The target is carboxymuconolactone decarboxylase.

Target sequence: MTSYQLHTADTADETAKEPLRVLEGAFGFVPAAAGLMAHSPALINTFFAAFGHFRGGGTFGPDERQVLLLSNAVANRSAWAVAFHTLESLQDGVEPAVVEAIRQGERPADERMAALSEFTRSLIERKGHVEDAEVVAFKAAGFTEEQVFEVITGVAISAMTNYTANLAGPPLEDAVVPHAWKTGYSTGA

Starting minibinder: MSKSIEELAPRGKELVELMFELYQRIFAANLQGEPNRSSERDYRIVRRALREFLRDPSNSPEDAEAIVFYAGFLFPDELRAVLRE

Co-folded model of the target and the binder:
């Protein structure tokens, strides 16, 4: 089994240190995916810029951002990312029933959150080849044309973090352990 | 390209440190099972601090730009509220 160093700002290349400092400042620890992405300054700096734009320049609310990222983690089969985004979803006010439905690959009862979750999952599973009817349904749930494309920013962010964690298999951080994703899910493929 | 935290003048650096402290306090409250409402005071502190910083013309435009970036990362909704005023 290949083991990869989890970088911190002290161990990372100079050009990768700032994203790690900011993330550590925010969470009190470096998220494992960030410490792994720091093996490539290009990867972690691209992620950091995209995540900043998604959070600071995007149009989704805090609960919507987390439904989107949690749904991506389930679609990408990323145990680390499901656990991490479960914590963040609860912090950002996503109803626990919505969180649990998404974690189980089920449709949330909240129709707006269900539409968001289904759309972002379809984008991942179909590699962008969504049908026109799916875009119509997403908009009918109250999302805008701008948000159709903004979801792609979230998918790209998730690809960077989720693929990194899937490749490297890092342990869960202590704060994230209570949200471990114990469901083996071959049915979401 | 926004300034790094180390490049900020002391007032900007202090604001970023305050935002980290308050973000971590909200995170800790959530771990203890407290609702986000228990953190409403911390959100108001962030909005006030951002408002005071961004409206003070003695802060350089480059520092203001960096503060907008860091606040957008940590407290995007509070930043948006301040900018709409």
């Amino acid at each position: 089994m290949t083991s990869y160093q989890l970088h911190t700002a002290d161990t990372a290349d100079e050009t990768a240190k700032e994203p790690l400092r900011v993330l550590e400042g925010a969470f009190g620890f470096v998220p494992a995916a960030a410490g792994l992405m720091a093996h490539s300054p290009a990867l972690i700096n691209t992620f950091f810029a995209a995540f900043g734009h998604f959070r600071g320049g995007g149009t989704f609310g805090p609960d919507e951002r987390q439904v989107l990222l949690l749904s991506n983690a389930v679609a990408n089969r990323s145990a680390w990312a499901v656990a991490f985004h479960t914590l963040e979803s609860l912090q950002d006010g996503v109803e626990p029933a919505v969180v649990e439905a998404i974690r189980q690959g089920e449709r949330p009862a909240d129709e707006r959150m269900a539409a968001l979750s289904e759309f972002t999952r379809s984008l991942i599973e179909r590699k962008g080849h969504v049908e026109d009817a799916e875009v119509v349904a997403f908009k009918a749930a109250g999302f805008t044309e701008e948000q159709v494309f903004e979801v792609i920013t979230g998918v790209a962010i998730s690809a960077m973090t989720n693929y990194t964690a899937n490749l490297a298999g890092p342990p869960l951080e202590d704060a994230v352990v209570p949200h471990a994703w114990k469901t083996g899910y071959s049915t979401g493929a | 390209m926004s300034k790094s935290i180390e490049e900020l003048a002391p007032r900007g650096k202090e604001l970023v440190e305050l935002m980290f402290e308050l973000y971590q306090r909200i995170f800790a409250a959530n771990l203890q099972g407290e609702p986000n409402r228990s953190s409403e005071r911390d959100y108001r502190i962030v909005r006030r601090a951002l408002r005071e910083f961004l409206r003070d013309p003695s802060n350089s435009p480059e520092d203001a730009e960096a503060i907008v970036f860091y606040a957008g990362f940590l407290f995007p909704d509070e930043l948006r509220a301040v900018l709409r005023e």

Every structure and binding outcome here comes from computation rather than experiment.

## Candidate 1: position 24

The substitution is glutamine 24 to tyrosine, in the binder's first helix. The glutamine hydrogen-bonds to the backbone of target Gly25. Against the starting design, the first reference, predicted binding is far inferior. No reliable placement emerges, perhaps because a rigid ring cannot fit so near the target's backbone.

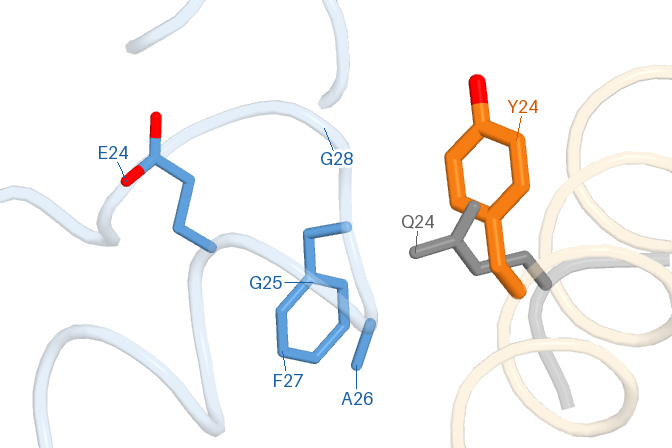
Glutamine 24 (gray) to tyrosine (orange), with target Glu24 through Gly28 (blue). Here and below, any dashes link polar atoms that lie close in one sampled model; only those that persist from model to model count as bonds in the text.

## Candidate 2: position 20

Phenylalanine 20 to arginine replaces a first-helix ring lying against target Val22 and Gly25. The modelled complex is strongly destabilized. The binder's position becomes uncertain, and a charge probably suits this nonpolar patch poorly.

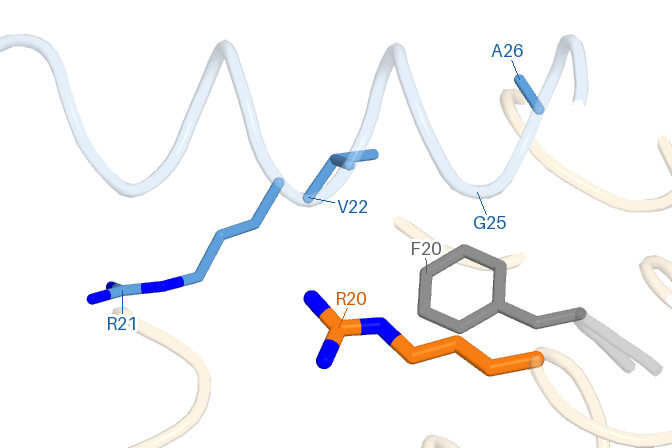
Phenylalanine 20 to arginine, with target Arg21, Val22, Gly25 and Ala26.

## Candidate 3: position 24

Glutamine 24 to alanine removes the amide that bonds to target Gly25. Predicted binding suffers. Alanine makes no lasting contact, and binder Phe27 leaves target Leu87. Since a small residue also loses ground, the glutamine's reach and hydrogen bond seem to matter.

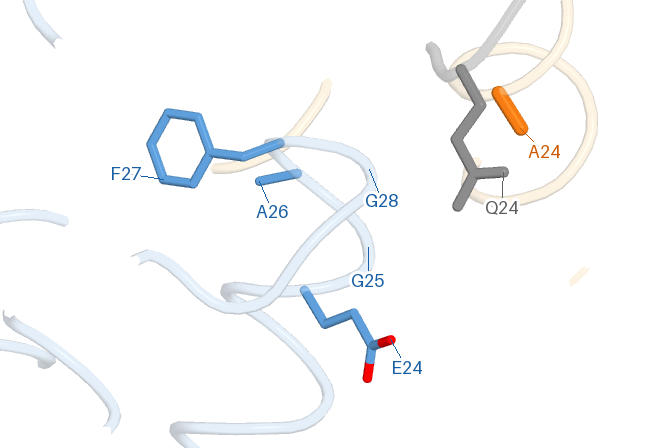
Glutamine 24 to alanine, with target Glu24 through Gly28.

## Candidate 4: positions 24 and 70

Glutamine 24 to serine comes with tyrosine 70 to leucine. The glutamine bonds to target Gly25, while the third-helix tyrosine bonds to target Glu18 and touches Val22. The computed hold is looser. Serine makes no consistent contact, and leucine keeps only Val22. Either lost hydrogen bond could be responsible.

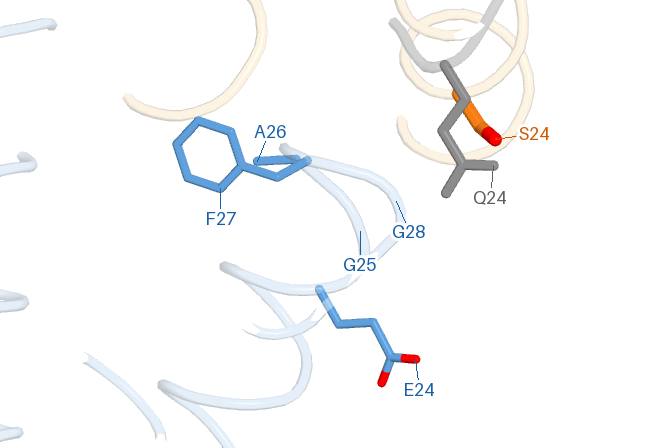
Glutamine 24 to serine, with target Glu24 through Gly28.

## Candidate 5: position 31

Leucine 31 to proline alters a first-helix residue that only grazes target Leu87. This is a predicted setback for binding. Proline also brushes Leu87, but binder Phe27 loses that residue and binder Asn30 loses target Gln91. Proline may distort the helix carrying them.

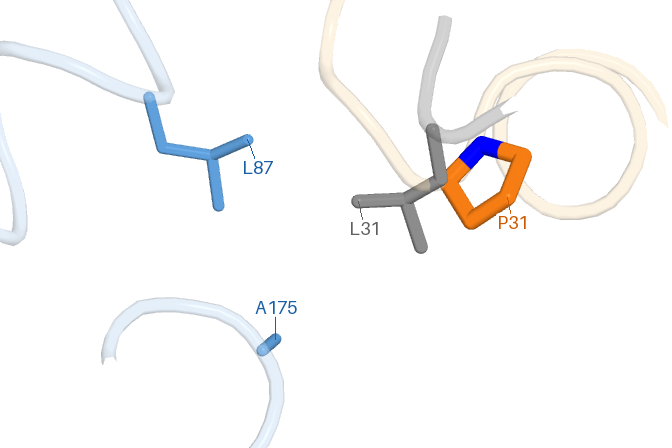
Leucine 31 to proline, with target Leu87 and Ala175.

## Candidate 6: positions 4 and 23

Serine 4 to threonine accompanies tyrosine 23 to phenylalanine. The loop serine skims target Glu18, and the first-helix tyrosine rests on target Ala26. The binder is predicted to bind better than the reference, and both substitutions carry forward.

Thr4 settles against Glu18, Phe23 touches Ala26 and target Phe27, and binder Gln24 also gains that ring. Adding a methyl or shedding a hydroxyl could each improve nonpolar contact, but neither is tried alone.

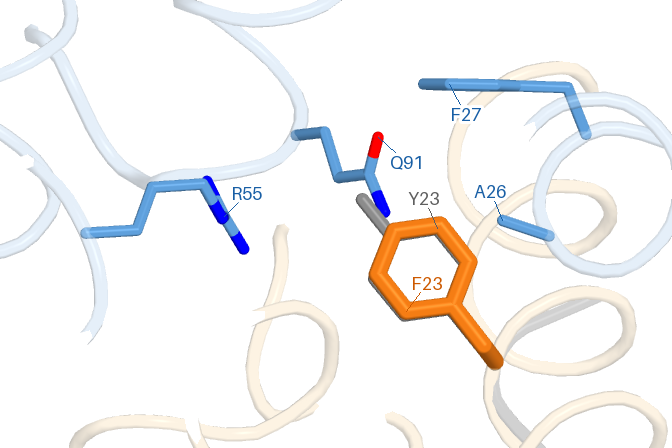
Tyrosine 23 to phenylalanine, with target Ala26, Phe27, Arg55 and Gln91.

## Candidate 7: position 73

Phenylalanine 73 to leucine changes a third-helix residue that contacts target Val22, Leu23, Phe48 and Phe51, its backbone bonding to Arg55. Predicted binding is superior, and this becomes the reference. Leucine gives up Val22 and Leu23, keeps the rest and adds Gly52. A smaller hydrophobic side chain may sit more comfortably beside the target's rings.

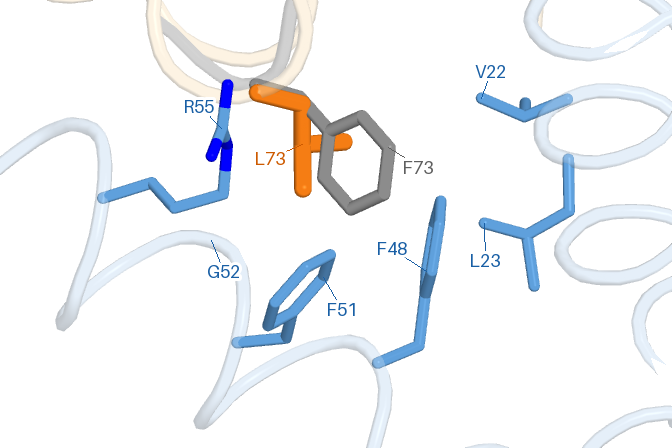
Phenylalanine 73 to leucine, with target Val22, Leu23, Phe48, Phe51, Gly52 and Arg55.

## Candidate 8: position 74

Leucine 74 to glutamate puts a charge where the third helix meets target Ala26. It greatly destabilizes the modelled complex. Glutamate still touches Ala26, but binder Gln24 loses target Phe27, and binder Gly72 loses a backbone bond to target Gly56. Burying a carboxylate against a methyl group is probably costly.

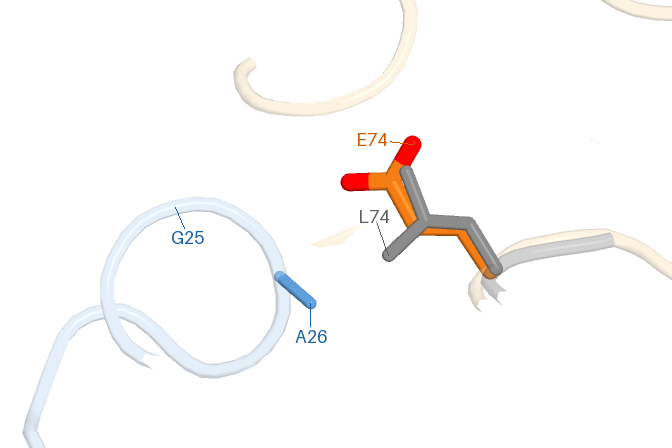
Leucine 74 to glutamate, with target Gly25 and Ala26.

## Candidate 9: position 73

Leucine 73 to asparagine swaps the side chain beside target Phe48, Phe51 and Gly52 for a polar one of similar size. Predicted binding suffers badly, and no dependable arrangement of the complex appears. Leucine's earlier advantage therefore seems to require hydrophobicity as well as compactness.

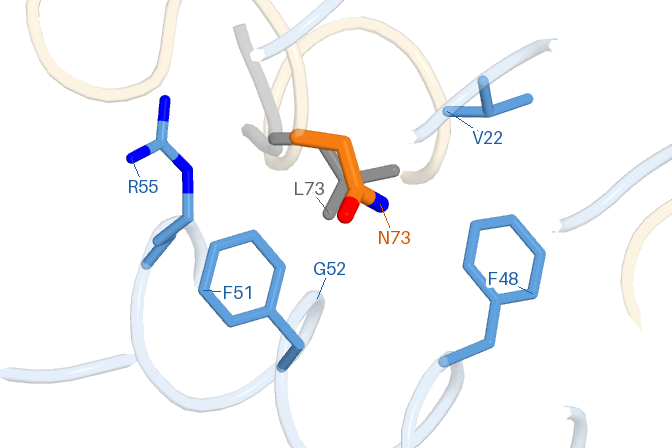
Leucine 73 to asparagine, with target Val22, Phe48, Phe51, Gly52 and Arg55.

## Candidate 10: position 69

Phenylalanine 69 to leucine removes a third-helix ring touching target Phe48 and Gly52. The predicted grip loosens. Leucine keeps no regular contact, and the bond between binder Gly72 and target Gly56 disappears. This position apparently needs more reach than position 73.

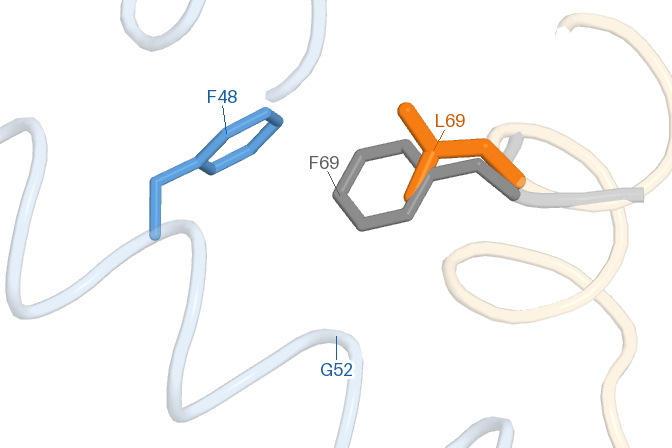
Phenylalanine 69 to leucine, with target Phe48 and Gly52.

## Candidate 11: position 20

Phenylalanine 20 to leucine shrinks the side chain over target Val22 and Gly25. It is a computed improvement for binding and joins the reference.

Leucine keeps both partners and adds Ala26. Binder Gln24 gains target Gly28, and binder Phe27 and Asn30 gain hydrogen bonds to target Gln91, although binder Tyr70 leaves target Val22 and binder Leu74 leaves Ala26. Less bulk, still nonpolar, may let the first helix seat better.

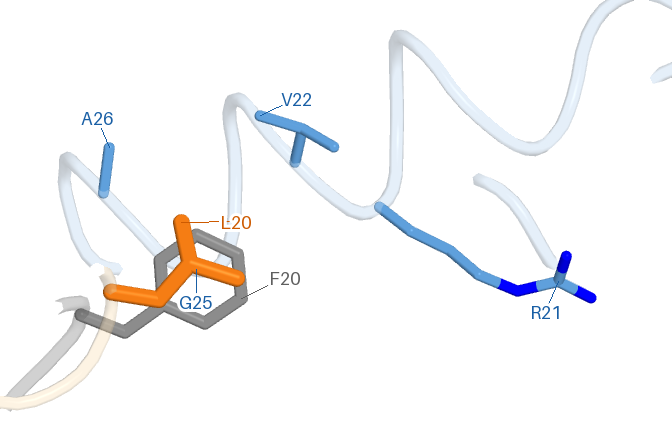
Phenylalanine 20 to leucine, with target Arg21, Val22, Gly25 and Ala26.

## Candidate 12: positions 20 and 80

Leucine 20 to phenylalanine is paired with arginine 80 to asparagine. The leucine covers target Val22, Gly25 and Ala26. The fourth-helix arginine bonds to the backbone of target Arg55 and Gly58, close to the like-charged Arg65. The binder is expected to bind far worse than the reference.

Phe20 loses Ala26, and Asn80 bonds to the backbone of target Gly56 instead. Undoing the previous gain likely explains some of the drop, but the asparagine's share is not isolated.

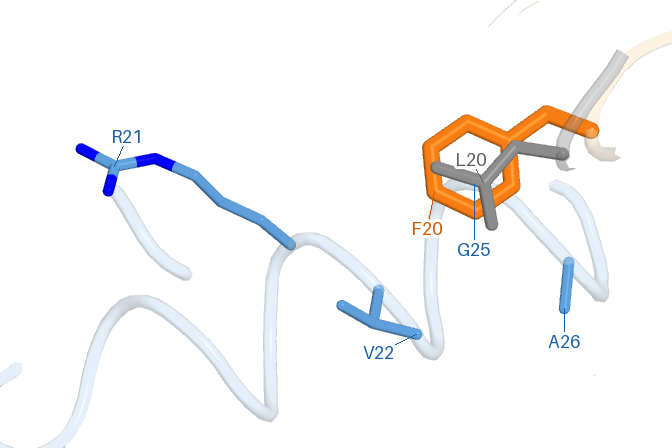
Leucine 20 to phenylalanine, with target Arg21, Val22, Gly25 and Ala26.

## Candidate 13: position 72

Glycine 72 to aspartate adds a side chain where the third helix bonds, backbone to backbone, with target Gly56. Modelled binding is far inferior. Aspartate leans on Gly56 in place of that bond, and binder Phe69 and Tyr70 lose target Ala49 and Phe48, respectively. The side chain may prop the backbones apart.

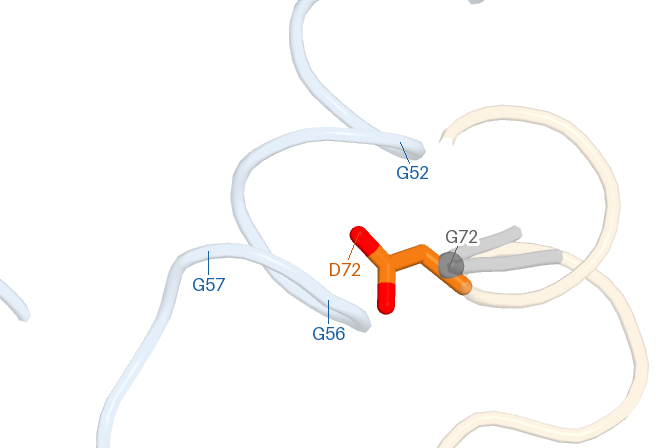
Glycine 72 to aspartate, with target Gly52, Gly56 and Gly57.

## Candidate 14: position 72

Glycine 72 to threonine tries an uncharged side chain at the same backbone link to target Gly56. The predicted complex is much less stable. Threonine touches Gly56 without the bond, and the binder's hydrogen bonds to target Gln91 vanish. Alongside aspartate, this suggests a lack of room more than a problem with charge.

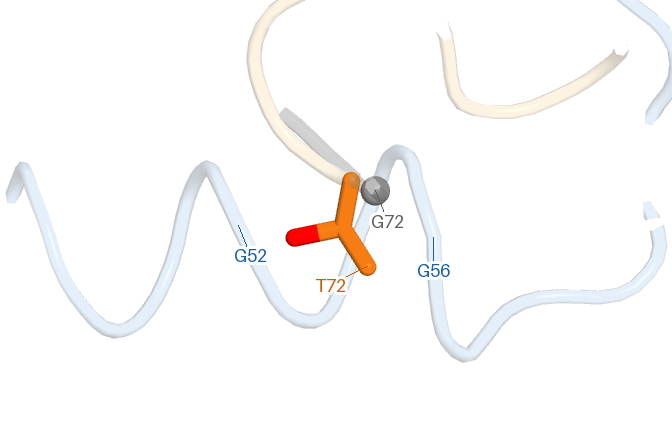
Glycine 72 to threonine, with target Gly52 and Gly56.

## Candidate 15: position 31

Leucine 31 to glycine removes a side chain that now rests against target Leu87 and Ala175. Computed binding suffers. Glycine makes only glancing contact with target Gln91, and binder Asn30 shifts its bond to that residue's backbone. Like proline, glycine offers less nonpolar reach and may unsettle the helix.

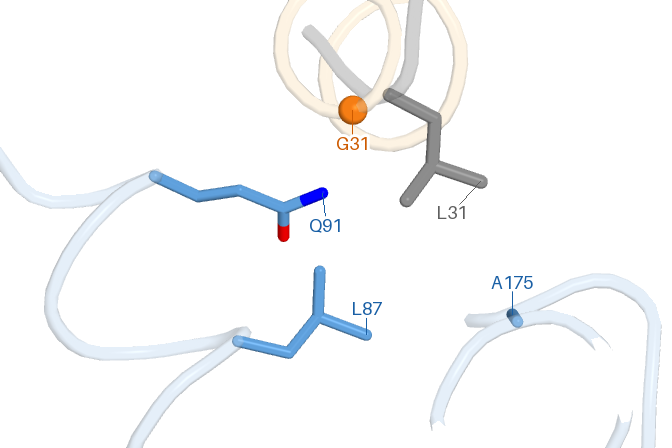
Leucine 31 to glycine, with target Leu87, Gln91 and Ala175.

## Candidate 16: position 27

Phenylalanine 27 to isoleucine replaces a binder ring nestled among target Phe27, Phe29, Leu87 and Gln91, with a backbone bond to the last. The predicted hold is looser. Isoleucine retains only side-chain contact with Gln91, and binder Gln24 loses target Phe27 and Gly28. A short, branched residue probably cannot span this partly aromatic patch.

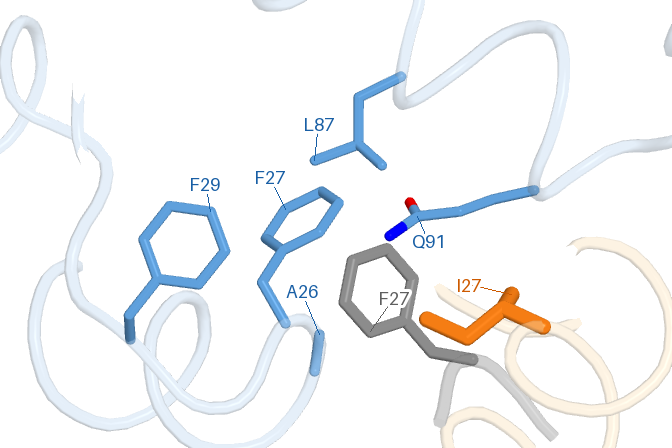
Phenylalanine 27 to isoleucine, with target Ala26, Phe27, Phe29, Leu87 and Gln91.

## Candidate 17: position 69

Phenylalanine 69 to isoleucine changes a ring that by now spans target Phe48, Ala49, Gly52 and His53. The result is a modelled setback for binding. Like leucine, isoleucine finds no persistent contact, and binder Tyr70 loses Phe48. Hydrophobicity without a long, flat ring seems insufficient here.

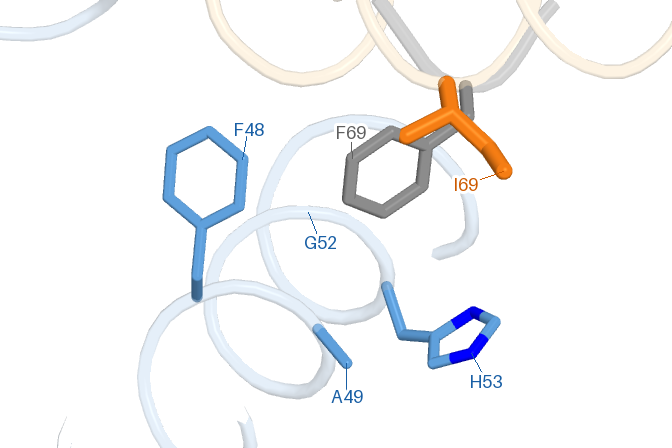
Phenylalanine 69 to isoleucine, with target Phe48, Ala49, Gly52 and His53.

## Candidate 18: position 76

Proline 76 to tyrosine enlarges a fourth-helix residue tucked against target Arg55 and Arg65. The binder is predicted to bind much worse than the reference. Tyrosine instead touches target Gly56 and bonds to the backbone of Gly58, while binder Phe69, Tyr70 and Leu73 all shed contacts. Its bulk may displace the third helix, outweighing the new bond.

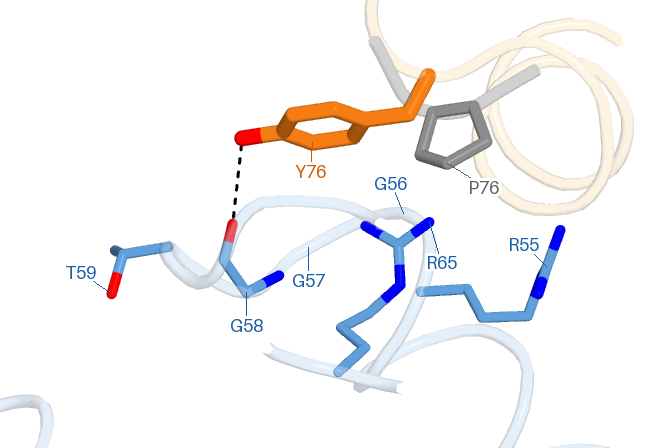
Proline 76 to tyrosine, with target Arg55 through Thr59 and Arg65.

## The resulting design

The best design is candidate 11, which combines serine 4 to threonine, phenylalanine 20 to leucine, tyrosine 23 to phenylalanine and phenylalanine 73 to leucine. Its interface is confidently modelled, and its predicted binding far exceeds that of the starting design.

Final sequence: MSKTIEELAPRGKELVELMLELFQRIFAANLQGEPNRSSERDYRIVRRALREFLRDPSNSPEDAEAIVFYAGLLFPDELRAVLRE

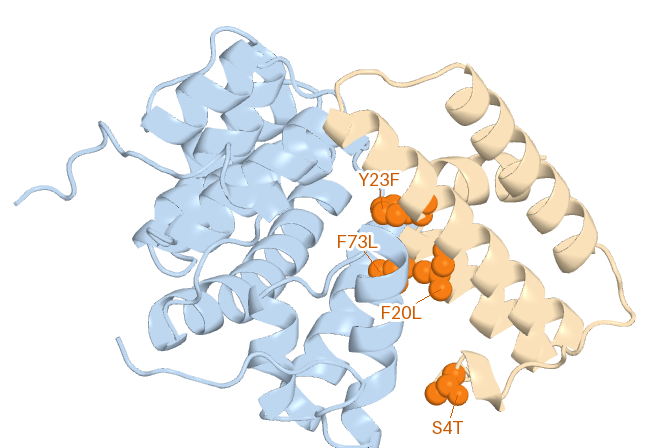
The final complex, with the target pale blue, the binder pale orange and the substituted side chains as orange spheres.

## What the target wants

The predictions favor nonpolar side chains sized to each patch, mainly on the binder's first and third helices. Leucine is preferred to phenylalanine at binder position 20, over target Val22 to Ala26, and at 73, beside target Phe48 and Phe51. Rings are preferred at binder position 27, against target Phe27, Phe29 and Leu87, and at 69, along the target helix from Phe48 to His53. Binder Leu31 and Leu74 are worth keeping, and Thr4 and Phe23 are supported as a pair.

They also favor close approaches to the target's backbone, with binder Gln24 bonding to Gly25 and binder Gly72 to Gly56, and a compact proline at binder position 76. Binder Tyr70 and Arg80 keep their hydrogen bonds and Asp77 its salt bridge to target Arg65, though none is tested alone.

On these predictions, the things to avoid are charge at binder positions 20 and 74, a polar residue at 73, added bulk at 24, 72 or 76, shorter side chains at 24, 27 or 69, and helix breakers at 31.